A glutamate projects from a helix of the chaperone modulatory protein CbpM from Rhodobacterales, with an arginine and a phenylalanine one turn further along. Together with a neighbouring helix and an extended loop, they form the site addressed here by an antibody Fv. All structures and outcomes are computed predictions, and none has been checked by experiment.

Target: MKPATVQTAVVVSLSLDELCRFCQADRNWIIDLVEHGVLEPEGASVQSWQFHSVSIARAKKARRLNRDLGVNTAGVALVLDLLAEREEMLRRLAVLGDG

Starting Fv: VH: QVQLPESGPRLVKPSETLSLTCSVSGESKPPRKAYGTWIRQHPGKGLEWIGNIDDSGSTNYSPSLKTRLTISIDTSKNQFYLRLNSATAADTAVYYCARNASPLENEGVDARRQVVWGQGTTVTVSS VL: DIVMTQSPLSLPVTPGEPASISCRSSQSVLDQFEINLLDWYLQKPGQSPQLLIYLANLRLSGVPDRFSGSGSGTYFTLKISRVEAEDVGVYYCMQSLQIPPTFGQGTKVEIK

Backbone model:
Amino acid sequence: MKPATVQTAVVVSLSLDELCRFCQADRNWIIDLVEHGVLEPEGASVQSWQFHSVSIARAKKARRLNRDLGVNTAGVALVLDLLAEREEMLRRLAVLGDG
Amino acid sequence: QVQLPESGPRLVKPSETLSLTCSVSGESKPPRKAYGTWIRQHPGKGLEWIGNIDDSGSTNYSPSLKTRLTISIDTSKNQFYLRLNSATAADTAVYYCARNASPLENEGVDARRQVVWGQGTTVTVSS
Amino acid sequence: DIVMTQSPLSLPVTPGEPASISCRSSQSVLDQFEINLLDWYLQKPGQSPQLLIYLANLRLSGVPDRFSGSGSGTYFTLKISRVEAEDVGVYYCMQSLQIPPTFGQGTKVEIK
């Protein structure tokens, strides 16, 4: 059983250029993810964007969907939404099965 | 041009308290989420993290030093401090302060990765 | 505490040739978001340490592209494609996944 809590003194965030290098992704592709709501950076402009750990993880997942399955950015947004809905349905079914 | 001079006594007698001050200067705009960090370098043993403090006064301490260690901050003076009680010869080291900072709103480059270290000050614990 | 072990501890190099330093951690430094909390520092003679590489493979702005980092989990490598005289000093890896953050022993790079 793995511990559920990570103890760290470091807050991770990346700029757009850093995230592009981290994921090996084109700048416009990451911008498209933001425009489709897949990623939600802090900051008022592209130059000031900061992507925190949740967005970094989502970008890596989006990159795998694009690289391995050929899913475009609009499709990534849809797939991730459907997966979130599926997880919620499974959670609700588990509660009902207990009751 | 952020600079972090360390100051304090360079010779400390055993059992006394080691006290250092890190003065932060040269910041054109205060960061929103900054941390002050203390690190020391023992002769022949490399680098050891001591602890950090944020602008709210929240601290993290190395478990090996925690019982003797206090880190504090004075935001009005832009200074943070190290106190290490009951000093022994094992505390002889070069002590560095460092400042990690959150990005400034108008910085397009990742300025928060620009960790600034002080010059270091040698503290010797001997009788 | 996570123990960081570097190899080699001493690395004499000829200018213009490549150099490679390894860092092994006693447990994974990959966080729950699949991010390696592993940094590389250089301490040049008479200077304080400076960050070169963060999150295993990201070069800090201003660091020459001859420096590269790679690896994941428990094993990491810093490479210098062509060593220059200004690259001499002690290189440290550091993990920041757990408190306390811990450093490797250092690798002293010097010109033959």
């Amino acid at each position: 059983m793995k511990p559920a809590t990570v103890q760290t003194a470091v807050v991770v965030s990346l700029s757009l250029d850093e995230l592009c290098r981290f994921c090996q992704a084109d700048r416009n592709w990451i911008i498209d993810l933001v425009e489709h709501g897949v990623l939600e950076p802090e900051g008022a402009s592209v130059q000031s964007w900061q992507f925190h750990s949740v967005s970094i993880a989502r970008a890596k997942k989006a990159r795998r969907l694009n690289r391995d399955l050929g899913v475009n950015t609009a499709g990534v947004a849809l797939v991730l939404d459907l997966l979130a809905e599926r997880e919620e349905m499974l959670r609700r079914l588990a509660v009902l099965g207990d009751g | 041009q952020v600079q972090l001079p360390e100051s304090g006594p360079r010779l400390v007698k055993p059992s006394e308290t080691l006290s250092l001050t890190c003065s932060v200067s040269g910041e054109s705009k205060p960061p929103r989420k900054a941390y002050g960090t203390w690190i020391r370098q023992h002769p022949g043993k490399g680098l050891e993290w001591i602890g950090n403090i944020d602008d709210s006064g929240s601290t993290n301490y190395s478990p090996s030093l925690k019982t003797r260690l206090t880190i504090s901050i004075d935001t009005s003076k832009n200074q943070f401090y190290l106190r290490l009680n009951s000093a022994t010869a094992a505390d002889t080291a070069v002590y560095y302060c460092a400042r990690n900072a959150s990005p400034l709103e108008n910085e397009g480059v990742d300025a928060r990765r620009q960790v600034v270290w002080g010059q270091g000050t040698t503290v010797t614990v001997s009788s | 505490d996570i123990v960081m072990t570097q190899s080699p501890l001493s690395l004499p190099v000829t200018p213009g040739e490549p150099a490679s330093i390894s860092c092994r951690s006693s447990q994974s430094v990959l966080d729950q978001f699949e991010i390696n909390l592993l940094d590389w520092y250089l301490q040049k003679p008479g200077q304080s340490p400076q960050l070169l590489i963060y999150l295993a493979n990201l070069r800090l702005s201003g660091v020459p592209d001859r420096f590269s980092g790679s690896g994941s989990g428990t094993y990491f490598t810093l490479k210098i494609s062509r060593v220059e005289a200004e690259d001499v000093g002690v290189y440290y890896c550091m993990q920041s996944l757990q408190i306390p953050p811990t450093f490797g022993q250092g690798t002293k790079v010097e010109i033959k």

HC and LC mark the antibody's heavy and light chains, each numbered sequentially. Every design is compared with the baseline, the best so far.

HC Arg113→Val with LC Leu55→Lys ranks far lower than the starting Fv. In CDR-H3, Arg113 forms a salt bridge with target Glu18 and a hydrogen bond to the target Ser13 backbone, neither possible for a valine side chain. Lysine brings charge to where Leu55 grazes target Val12, Leu14 and Phe22. No reliable pose emerges, and either change could be responsible.

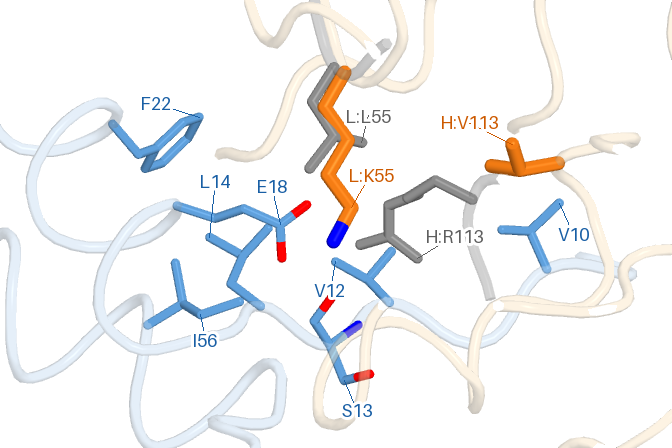
HC Arg113→Val and LC Leu55→Lys overlaid on the earlier pose near target Ser13, Leu14, Glu18 and Phe22, with old side chains gray, new ones orange and target residues blue. These views use one predicted model apiece and draw its polar contacts as dashes; only those that persist from model to model count as bonds in the text.

LC Leu58→Gln with LC Leu97→Ser is much less likely to bind, by the model, which cannot place it with confidence. Leu58 in CDR-L2 rests against target Arg21 and Phe22, whereas Leu97 only brushes target Gln7 and Thr8. Losing the hydrophobic cover on Phe22 seems the likelier cost.

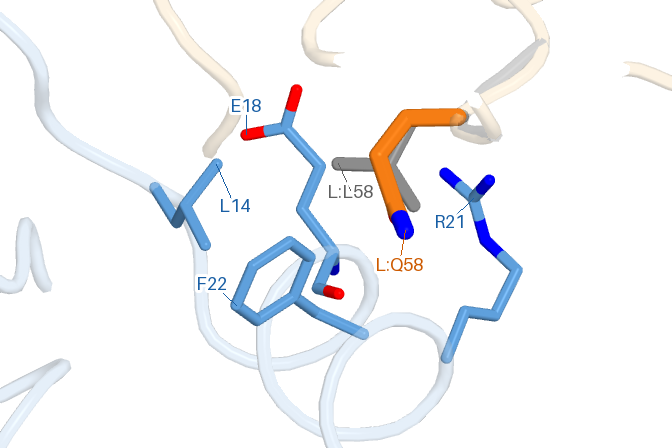
LC Leu58→Gln overlaid on the earlier pose, with target Leu14, Glu18, Arg21 and Phe22.

Pairing LC Ile35→Tyr with LC Ile99→Val is predicted to diminish binding sharply, again without a dependable pose. Ile35 in CDR-L1 fits against target Ser53 and Ile56, where a tyrosine ring may be too bulky. Ile99 in CDR-L3 has only a glancing contact with target Gln7 to lose.

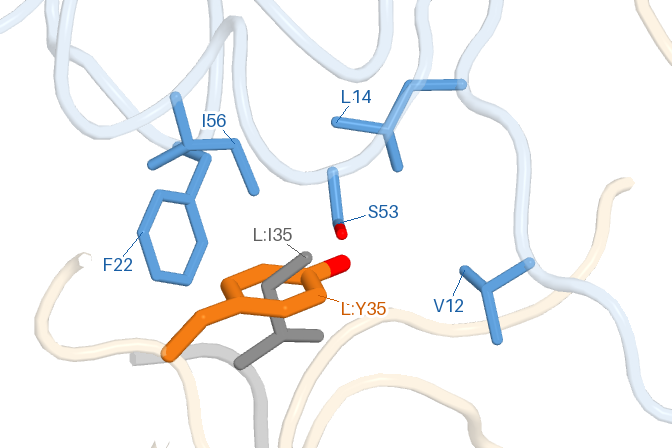
LC Ile35→Tyr with target Leu14, Phe22, Ser53 and Ile56.

HC Lys33→Asn with HC Ala111→Ile ranks higher and becomes the baseline. Neither position, in CDR-H1 and CDR-H3 respectively, holds a steady target contact before or after, and HC Arg113 even loses its salt bridge to target Glu18. The contacts do not explain the gain.

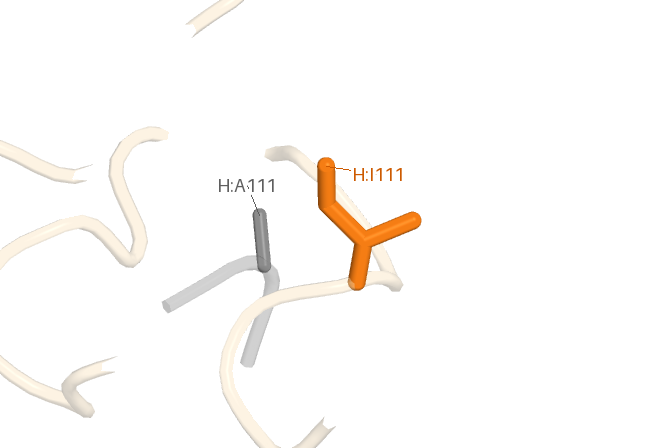
HC Ala111→Ile, with no target residue close enough to draw.

HC Pro103→Ile with LC Ile99→Val leaves predicted binding essentially unchanged and is not kept. Position 103 in CDR-H3 stays clear of the target, and position 99 trades a faint touch on target Val6 for one on Ala4. LC Asn57 gains a hydrogen bond to the target Phe22 backbone. That Val99 is tolerated here casts suspicion on LC Tyr35 in the earlier pair.

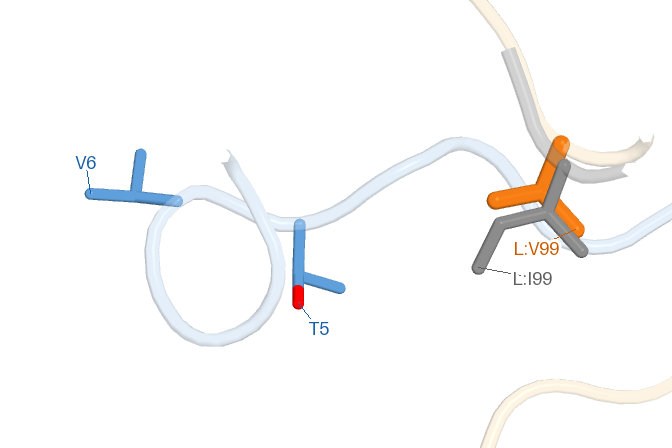
LC Ile99→Val beside target Thr5 and Val6.

With LC Phe33→Thr and LC Tyr54→Glu, the design ranks far lower. Phe33 in CDR-L1 lies across target Ser53 and Val54, but threonine reaches only Ser53. Framework Tyr54 hydrogen-bonds to target Glu18, while its replacement sets one negative charge beside another, probably repelling it. The pose shifts, and added contacts from HC Arg113 and LC Leu55 do not compensate.

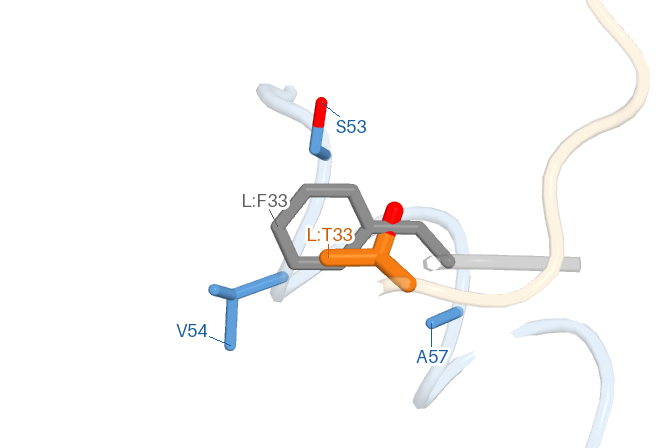
LC Phe33→Thr with target Ser53, Val54 and Ala57.

HC Pro103→Val with LC Phe33→Tyr ranks about level, so the baseline stands. Val103 is as remote from the target as the proline. Tyrosine preserves the packing on target Ser53 and Val54 and adds Ala57, suggesting that either aromatic ring suits this helix face.

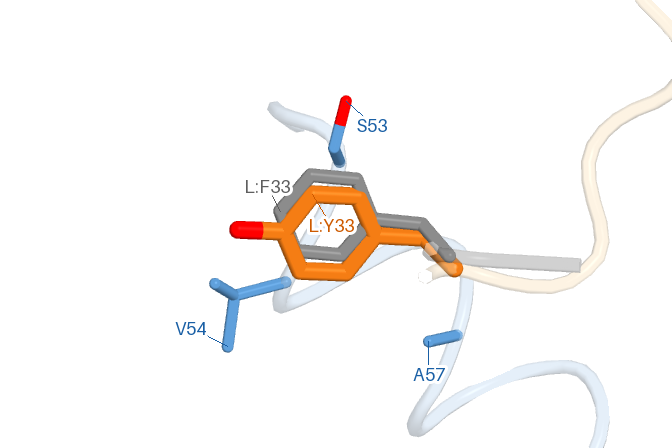
LC Phe33→Tyr with target Ser53, Val54 and Ala57.

The same HC Pro103→Val, now with LC Asn57→Thr, is predicted to boost binding, and both are carried forward. Position 103 still makes no steady contact, and threonine in CDR-L2 skims target Phe22 just as asparagine does. The contacts offer no reason, and neither mutation is tested alone.

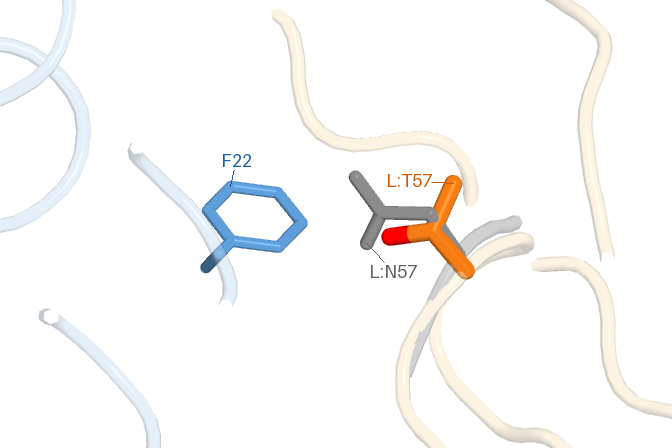
LC Asn57→Thr beside target Phe22.

HC Ser102→Gln makes no appreciable difference to the ranking and is set aside. The pose moves, but neither side chain at this CDR-H3 position engages the target consistently.

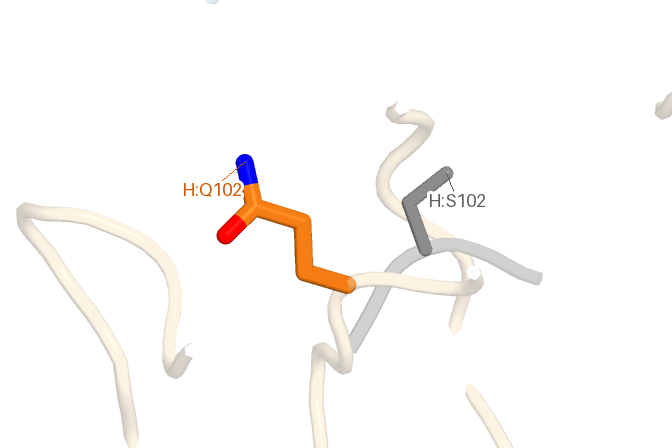
HC Ser102→Gln, with the old binder laid onto the new pose and no target residue near enough to draw.

LC Arg59→Tyr is less likely to bind, by the model. This CDR-L2 residue hydrogen-bonds to target Arg21 through its own backbone, so the bond survives the swap. The pose shifts, hinting that the side chain influences docking, though the contacts do not show how.

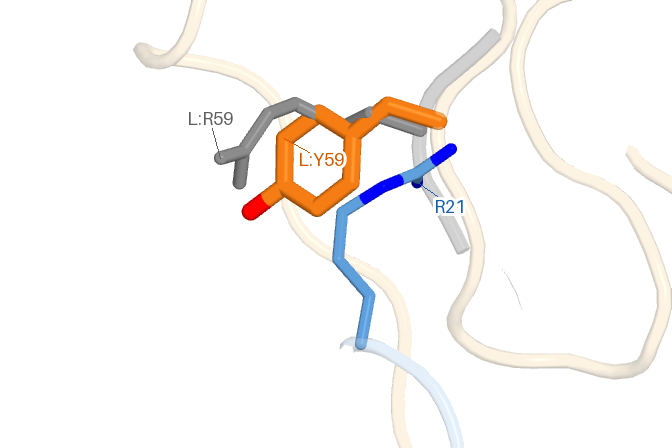
LC Arg59→Tyr beside target Arg21.

HC Asp110→Glu ranks higher and gives a new baseline. The aspartate in CDR-H3 lightly touches target Val11 and Val12, while the longer glutamate has no steady partner. The pose shifts, however: HC Tyr35 now packs against target Val10, HC Trp49 meets target Ala9, and HC Asn52 hydrogen-bonds to the Ala9 backbone. The benefit appears indirect, arising from a closer heavy-chain fit along the extended loop.

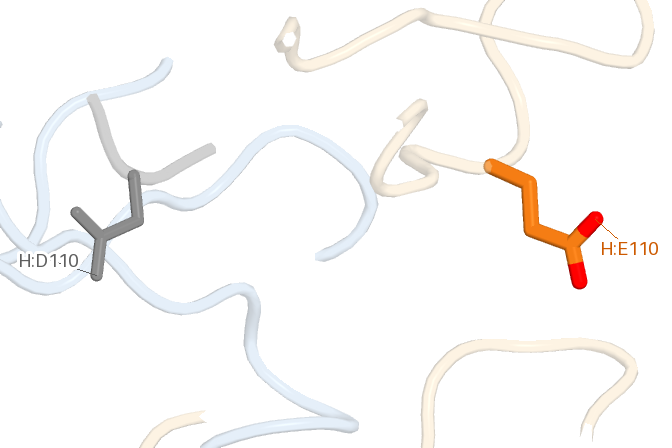
HC Asp110→Glu, with the old binder laid onto the new pose and no target residue within drawing range.

HC Asn60→Leu with HC Ile111→Thr is about as likely to bind as the baseline, by the model, and is not adopted. In CDR-H2, leucine replaces a hydrogen bond to the target Ala9 backbone with packing on that residue. Thr111 gives up isoleucine's contact with target Gln50, instead meeting Ser15 and hydrogen-bonding to the Gln47 backbone. HC Glu110 gains a salt bridge to target Arg27, while HC Trp49 leaves Ala9. Gains and losses seem to cancel.

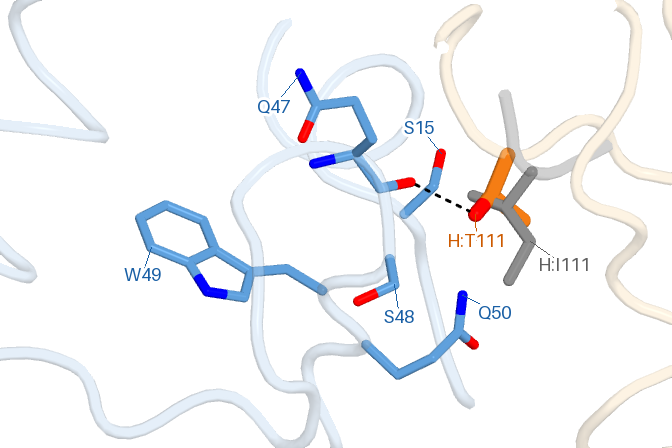
HC Ile111→Thr with target Ser15, Gln47, Trp49 and Gln50.

Combining HC Arg113→Lys with LC Leu55→Thr is predicted to diminish binding. In this baseline Arg113 holds both target Glu18 and the Ser13 backbone; lysine keeps the charge but scarcely reaches Glu18. Leu55 packs against target Leu14 and Phe22, whereas threonine merely grazes Val12 and Phe22. Hydrogen bonds from HC Asn60 and LC Arg59 also go, despite gains elsewhere in CDR-H3. Arginine's branched tip and leucine's nonpolar bulk may both matter.

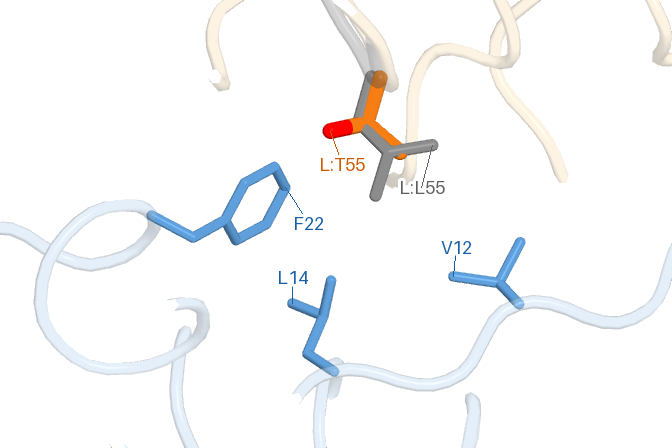
LC Leu55→Thr with target Val12, Leu14 and Phe22.

HC Leu104→Gln ranks lower. The leucine in CDR-H3 makes only slight contact with target Ser48, and glutamine makes nothing steady. More tellingly, HC Trp49 and HC Asn60 both release target Ala9, so Leu104 may help seat the heavy chain.

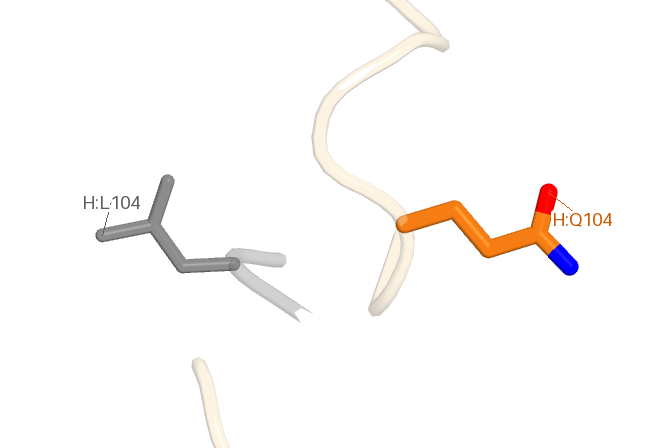
HC Leu104→Gln, with the old binder laid onto the new pose and no target residue close enough to show.

A design carrying LC Phe33→Asn and LC Tyr54→Trp is less likely to bind, by the model. Asparagine keeps target Ser53 and Ala57 but, like threonine earlier, misses Val54. Tryptophan lacks tyrosine's hydroxyl and abandons target Glu18 to lie against Leu14, which LC Leu55 no longer packs against. A new salt bridge between HC Arg32 and target Glu42 does not offset this, and the two mutations' effects cannot be separated.

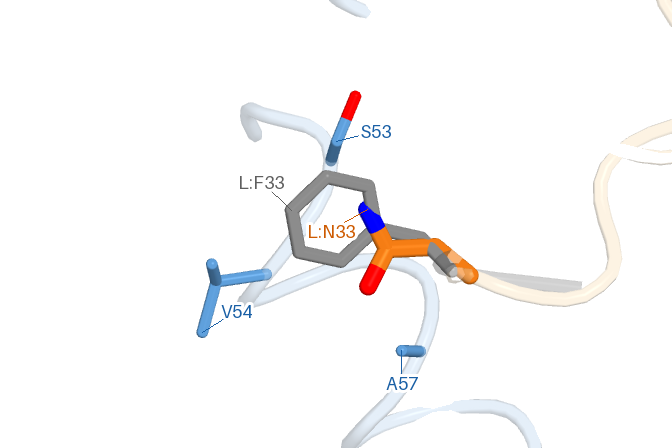
LC Phe33→Asn with target Ser53, Val54 and Ala57.

HC Asp54→Tyr with LC Ile99→Val ranks much the same and is not kept. Tyrosine in CDR-H2 packs against target Val11 and hydrogen-bonds to its backbone, where aspartate has no steady contact. Val99 retains isoleucine's contacts with target Gln7 and Ala9, loses Thr8, and adds a backbone hydrogen bond to Gln7. Extra contacts evidently need not improve the prediction.

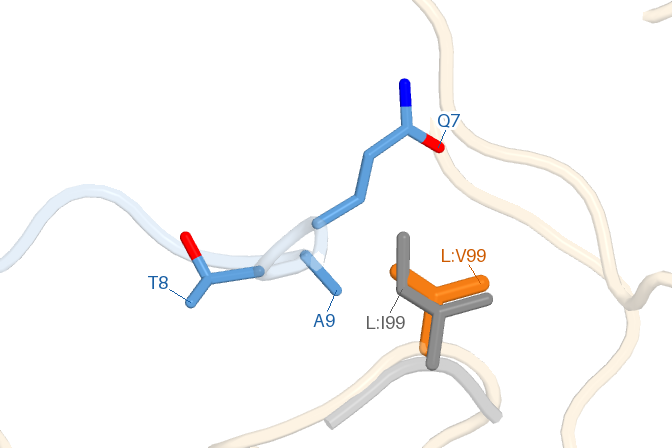
LC Ile99→Val with target Gln7, Thr8 and Ala9.

The best design overall carries HC Lys33→Asn, HC Pro103→Val, HC Asp110→Glu, HC Ala111→Ile and LC Asn57→Thr. It ranks far above the start, and its predicted interface is confident.

Final Fv: VH: QVQLPESGPRLVKPSETLSLTCSVSGESKPPRNAYGTWIRQHPGKGLEWIGNIDDSGSTNYSPSLKTRLTISIDTSKNQFYLRLNSATAADTAVYYCARNASVLENEGVEIRRQVVWGQGTTVTVSS VL: DIVMTQSPLSLPVTPGEPASISCRSSQSVLDQFEINLLDWYLQKPGQSPQLLIYLATLRLSGVPDRFSGSGSGTYFTLKISRVEAEDVGVYYCMQSLQIPPTFGQGTKVEIK

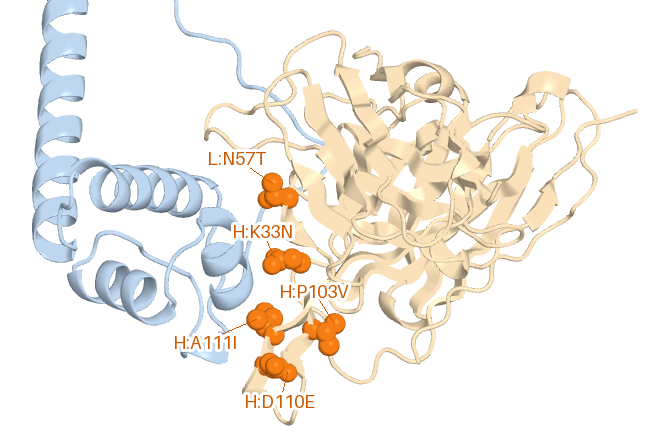
The whole final complex, with the target pale blue, the binder pale orange and side chains that differ from the start as orange spheres.

The predictions favor meeting target Glu18 with HC Arg113 and the hydroxyl of LC Tyr54, and covering target Leu14 and Phe22 with the nonpolar LC Leu55 and Leu58. On the neighbouring helix they favor an aromatic ring at LC 33 over target Val54, the compact LC Ile35 against target Ile56, and LC Glu34 paired with target Arg64, although that salt bridge is never varied. The target loop around Ala9 and Val10 suits packing from HC Tyr35, HC Trp49 and LC Ile99, plus hydrogen bonds to its backbone from HC Asn52 and Asn60.

The models argue against an acid beside target Glu18, polar replacements on the hydrophobic patches, and extra bulk at LC 35, though this evidence comes from paired mutations. The predicted gains come from positions with little or no direct contact at the time of the change, so the favored approach is to preserve the contacting core and vary the loop residues around it.